Minibinder design against a C1q domain-containing protein from Bacillaceae

Target sequence: MNQNVPANTFVKVLFQNEQFDLANEYNPATSIFMPKTKGVYSIIGTIGFFPNDPTLNYRARVEIRVNGNAAIAIDNDFFGPISFGNVVSVSTIVQLNAGDEVEIYAQSSIDGVLSPLEDGAHFEAARFPSPIK

Starting binder sequence: SLAAEISELVEEAAVAEGEEVDEINAEISELAAELAAEDSKEAYEELQRIGLKAYRVVKQIYPTNPEKAERLEKGFQGIGIAIQKLMQ

All structures and binding outcomes described here are computed predictions, not measurements.

1. The first variant changes binder glycine 51 to tyrosine, glutamate 73 to aspartate and methionine 87 to phenylalanine. Predicted binding is reduced, and the starting design remains the parent sequence. The variant cannot be placed reliably on the target. Gly51, in helix 3, originally grazes target Phe84, so a ring there may not fit, although no mutation is isolated.

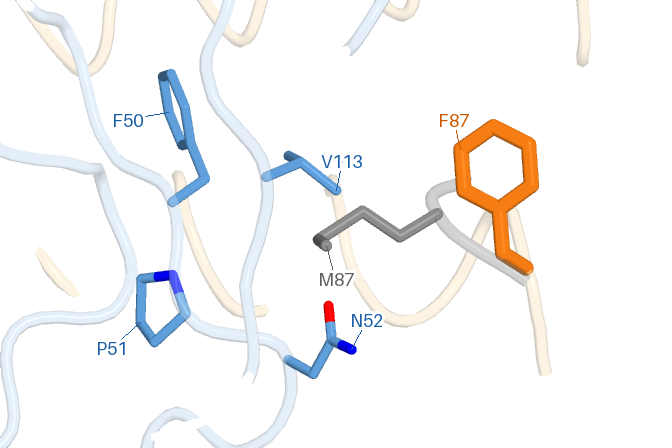
Methionine 87 to phenylalanine, overlaid on the parent pose near target Phe50, Asn52 and Val113, with the old side chain gray, the new one orange and target residues blue. In every panel, a dashed line is a polar contact in that particular model; the discussion ignores those that don't recur across predictions.

2. Changing glutamate 73 to isoleucine and glutamine 84 to histidine, both in helix 4, is predicted to boost binding. This becomes the parent sequence. Ile73 meets the same target residues as glutamate, Ile82 and Phe84, and plausibly suits their nonpolar surface better. Binder position 84 stays against target Pro54, while its hydrogen bond moves from the backbone of target Pro51 to that of Asn52.

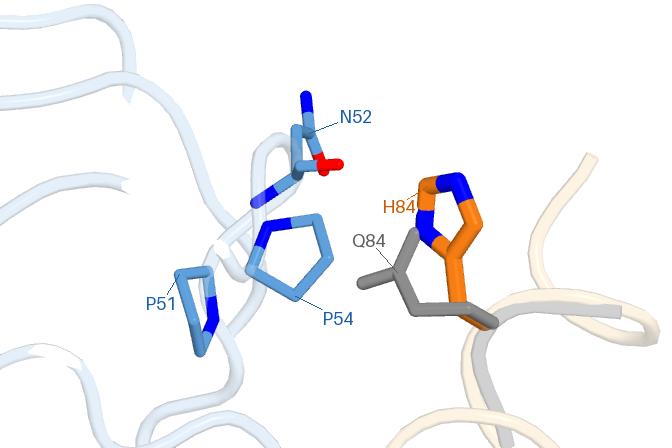
Glutamine 84 to histidine, with target Pro51, Asn52 and Pro54.

3. With glutamate 45 to phenylalanine and histidine 84 to leucine, predicted binding is reduced. Binder Phe45 reaches target Pro116 as well as Leu117. Leu84 still lies against the target loop at Asn52 and Pro54 but cannot hydrogen-bond to it, which may outweigh the added contact.

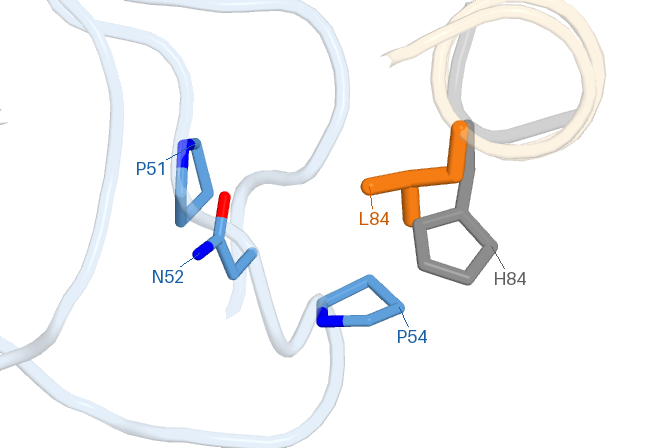
Histidine 84 to leucine, with target Pro51, Asn52 and Pro54.

4. Glutamate 67 to glutamine, isoleucine 73 to glutamate and histidine 84 to glutamine are together predicted to diminish binding. Position 67 has no lasting target contact either way, and the other mutations undo variant 2. Here Gln84 also bonds to the backbone of target Asn52, so that bond alone does not explain the parent's advantage.

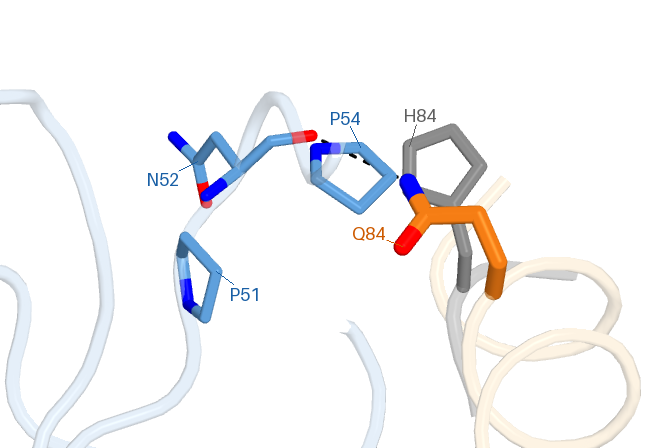
Histidine 84 to glutamine, with target Pro51, Asn52 and Pro54.

5. This variant combines glutamine 48 to glutamate, arginine 56 to glutamate and histidine 84 to asparagine. Predicted binding is greatly reduced, and no dependable binding mode emerges. In the parent, Gln48 hydrogen-bonds to target Asn2 and Ser115, and Arg56 to the backbone of target Asp119. Added negative charge near that aspartate may be repelled.

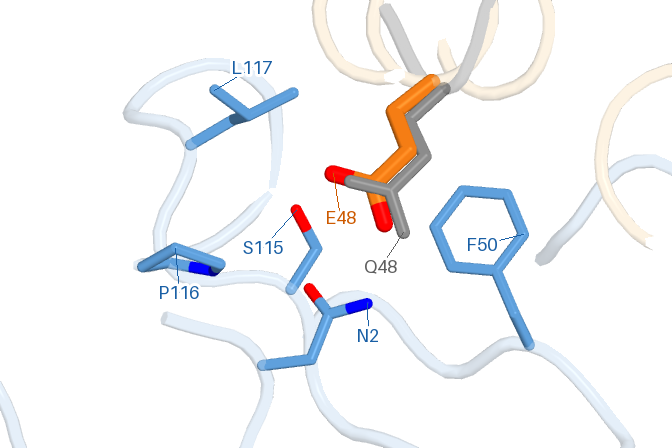
Glutamine 48 to glutamate, overlaid on the parent pose near target Asn2, Phe50 and Ser115.

6. Predicted binding is reduced by tyrosine 44 to lysine with isoleucine 81 to leucine. Binder Tyr44 hydrogen-bonds to target Asn2, which the flexible lysine only brushes. Position 81 stays at the margin of target Ser83. The salt bridge between binder Lys59 and target Asp77 also disappears and may share in the loss.

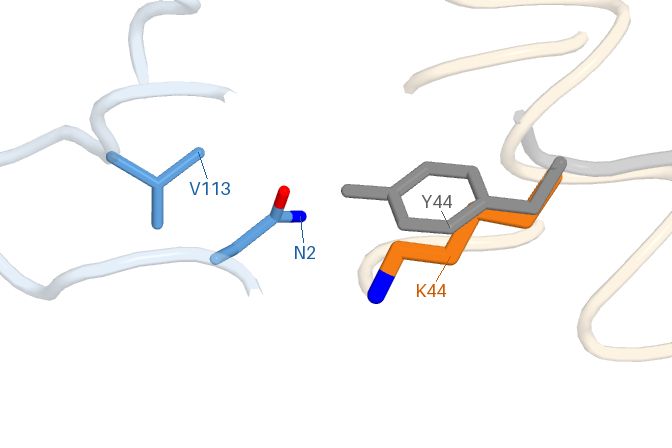
Tyrosine 44 to lysine, with target Asn2 and Val113.

7. Mutating arginine 49 to lysine, leucine 52 to phenylalanine and glycine 80 to arginine is predicted to diminish binding sharply. The variant's placement is uncertain. In the parent, Arg49 pairs with target Asp119, Leu52 nestles against target Phe50, Val87 and Asp119, and Gly80 skims target Ser83 and Phe84. Larger side chains at 52 and 80 may crowd these sites.

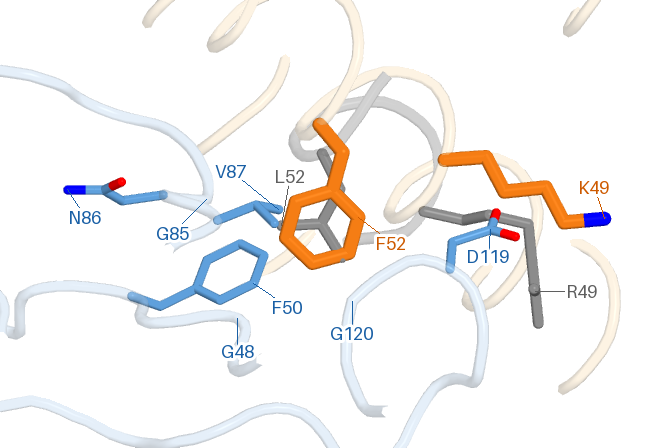
Leucine 52 to phenylalanine and arginine 49 to lysine, with target Phe50, Val87 and Asp119.

8. When glutamate 45 and arginine 49 both change to leucine, predicted binding is reduced. Binder Leu45 adds contact with target Pro116, but Leu49 loses target Leu117 and the salt bridge to Asp119. A nonpolar side chain is probably a poor partner for that carboxylate.

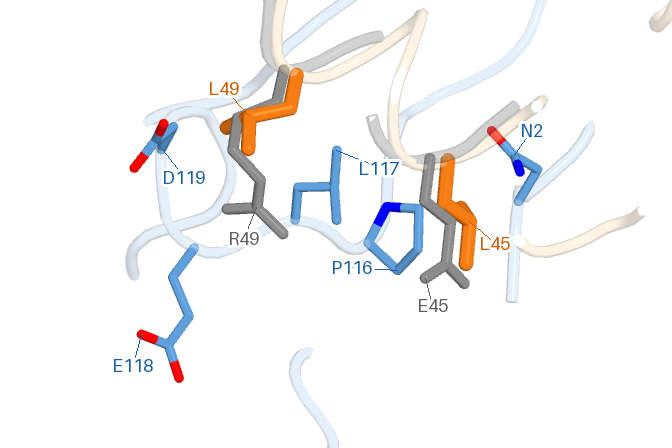
Arginine 49 to leucine and glutamate 45 to leucine, with target Pro116, Leu117 and Asp119.

9. Next come tyrosine 44 to phenylalanine, lysine 59 to methionine and isoleucine 83 to valine. Predicted binding is improved, and this variant becomes the parent sequence. Phe44 rests against target Asn2 without a hydrogen bond, Met59 trades the salt bridge for contact with target Phe78, and Val83 keeps target Phe50 but leaves Phe84. Binder Tyr55 also shifts from target Phe79 to Phe78. These exchanges do not clearly explain the gain.

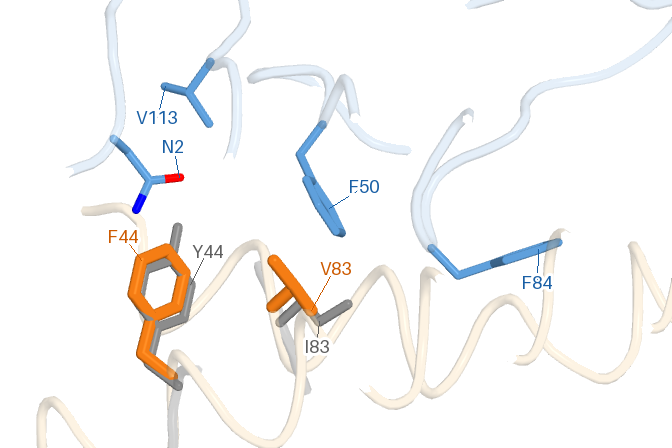
Isoleucine 83 to valine and tyrosine 44 to phenylalanine, with target Asn2, Phe50 and Phe84.

10. On its own, methionine 59 to lysine is predicted to boost binding, giving a new parent sequence that retains Phe44 and Val83. Lysine restores the salt bridge to target Asp77 and keeps the contact with Phe78. Its hydrocarbon stem and charged tip appear to serve both neighbours, suggesting that variant 9 gains despite its methionine.

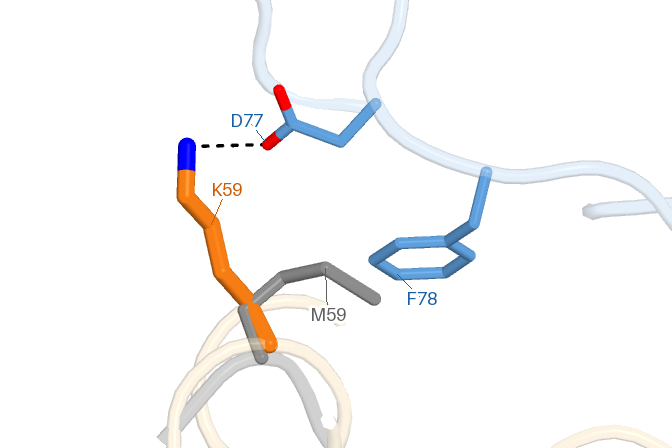
Methionine 59 to lysine, with target Asp77 and Phe78.

11. Glutamate 70 to phenylalanine plus histidine 84 to methionine leaves predicted binding greatly reduced. Binder Phe70 reaches target Phe79, where glutamate has no steady contact. Met84 keeps target Pro54 but loses the backbone bond to Asn52, a plausible cost, as in variant 3.

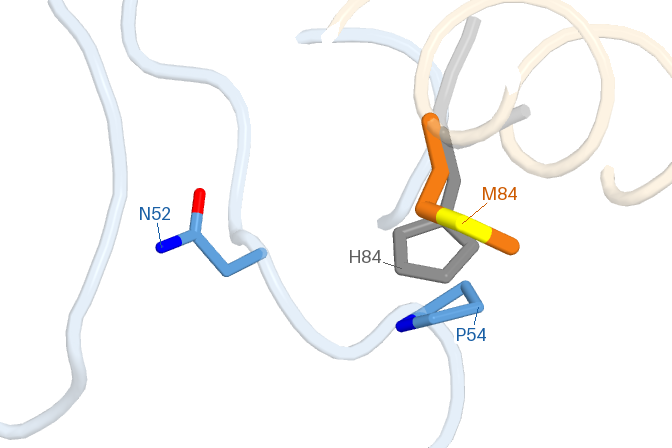
Histidine 84 to methionine, with target Asn52 and Pro54.

12. The combination of glycine 51 to leucine, lysine 59 to asparagine and glutamate 70 to tyrosine is predicted to diminish binding severely. No trustworthy complex is obtained. Leucine adds bulk where glycine lies near target Phe84 and Gly85, and neutral asparagine cannot form a salt bridge with target Asp77. Any of the three mutations could contribute.

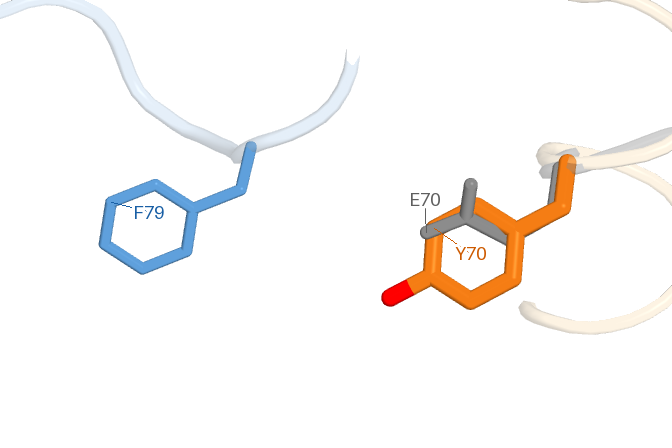
Glutamate 70 to tyrosine, overlaid on the parent pose near target Phe79.

13. With histidine 84 to leucine alone, predicted binding is greatly reduced. Leucine touches target Asn52 and Pro54 but forfeits the backbone hydrogen bond, and binder Tyr55 and Lys59 both lose target Phe78. This isolates binder position 84 as important, probably because a polar group helps hold helix 4 against the loop.

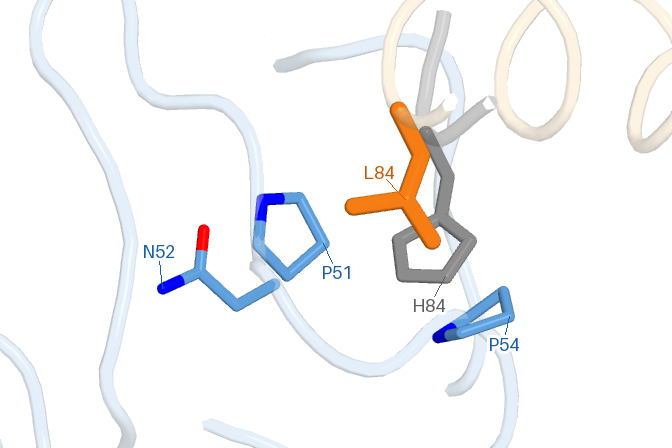
Histidine 84 to leucine, with target Pro51, Asn52 and Pro54.

14. Tyrosine 62 to arginine leaves predicted binding essentially unchanged, and the parent sequence is kept. Both side chains lie against target Phe78, so arginine's long stem and flat tip seem able to replace the ring. Binder Lys59 loses its contact with target Phe78, while binder Val58 gains one with target Phe84.

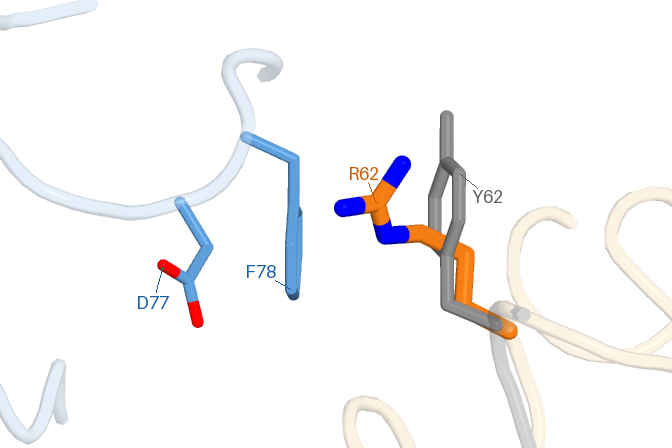
Tyrosine 62 to arginine, with target Asp77 and Phe78.

15. Glycine 51 to tyrosine, alanine 54 to glycine and tyrosine 55 to tryptophan are predicted to diminish binding heavily. The binder's position becomes unresolved. In the parent, Ala54 touches target Phe84, while Tyr55 spans target Phe78, Ile82 and Phe84 through Val87, hydrogen-bonding to Asn86. Bigger rings may not fit here, and glycine may weaken the helix.

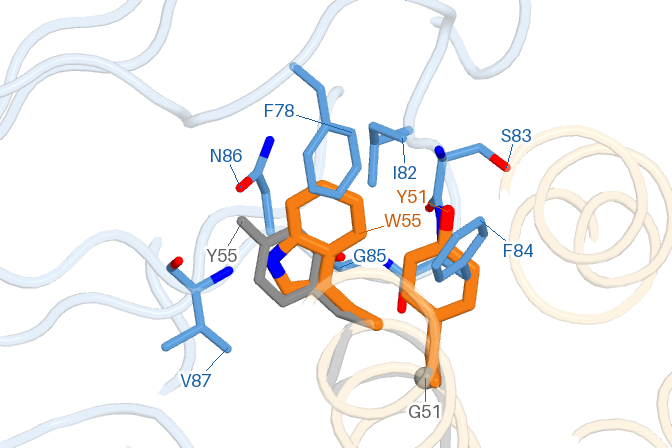
Tyrosine 55 to tryptophan and glycine 51 to tyrosine, overlaid on the parent pose near target Phe78, Phe84, Gly85 and Asn86.

16. After glutamine 48 to methionine, tyrosine 55 to asparagine and histidine 84 to leucine, predicted binding is reduced. Met48 keeps its target neighbours but loses its hydrogen bonds, as does Leu84. Asn55 gives up target Phe78 and Ile82 while gaining backbone bonds to Gly85 and Val87. The drop is smaller than with Leu84 alone, so the other mutations may together compensate in part.

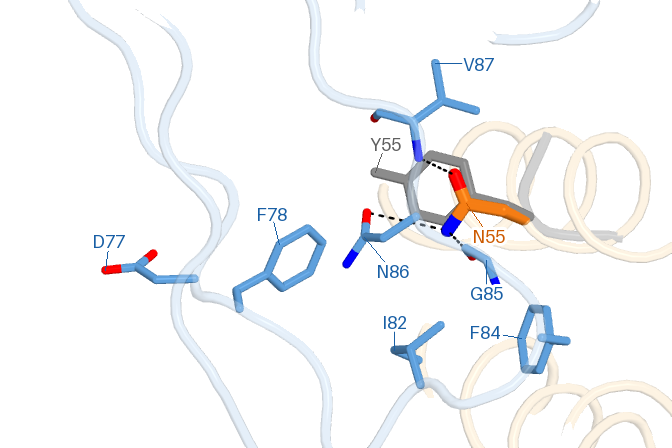
Tyrosine 55 to asparagine, with target Phe78, Ile82, Gly85, Asn86 and Val87.

17. Changing tyrosine 62, isoleucine 73 and glutamine 77 each to arginine leaves predicted binding greatly reduced. Arg62 moves from target Phe78 to Phe79. Arg73 leaves target Phe84, though it bonds to the Pro81 backbone, and Arg77 loses glutamine's hydrogen bonds to target Pro81 and Ser83. Since Arg62 alone is tolerated, the helix 4 mutations are the likelier cause.

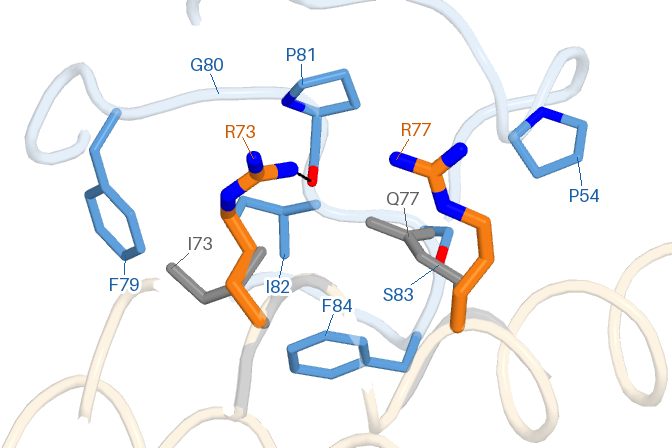
Isoleucine 73 to arginine and glutamine 77 to arginine, with target Pro81, Ile82, Ser83 and Phe84.

The best design is variant 10, which carries Phe44, Ile73, Val83 and His84. Its modelled interface is confident, and its predicted binding is greatly improved over the start.

Final binder sequence: SLAAEISELVEEAAVAEGEEVDEINAEISELAAELAAEDSKEAFEELQRIGLKAYRVVKQIYPTNPEKAERLIKGFQGIGIAVHKLMQ

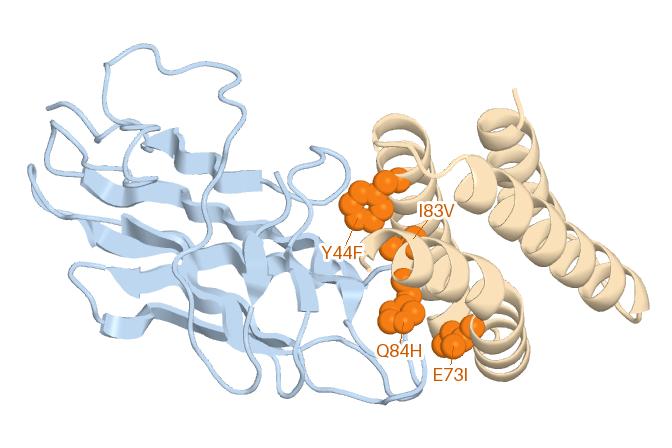
The final complex, with the target pale blue, the binder pale orange and side chains that differ from the start as orange spheres.

The predictions favor a nonpolar centre formed by binder helices 3 and 4. Ala54, Tyr55, Ile73, Phe76 and Ile79 surround target Phe84, while Leu52 and Val83 cover target Phe50. Glycine appears preferable at binder positions 51 and 80, although larger residues there are tested only alongside other mutations.

Around this centre, the predictions favor matched polar partners. The clearest are histidine at binder position 84, bonded to the target Asn52 backbone, and lysine at 59, spanning target Asp77 and Phe78. Combined mutations give weaker support for Arg49 and Arg56 near target Asp119, Gln48 at target Asn2 and Ser115, and Gln77 at target Pro81 and Ser83. Binder position 62 accepts tyrosine or arginine. The changes to avoid are nonpolar residues at binder position 84 and, less certainly, extra bulk in the centre, negative charge near target Asp119, and arginines at binder positions 73 and 77.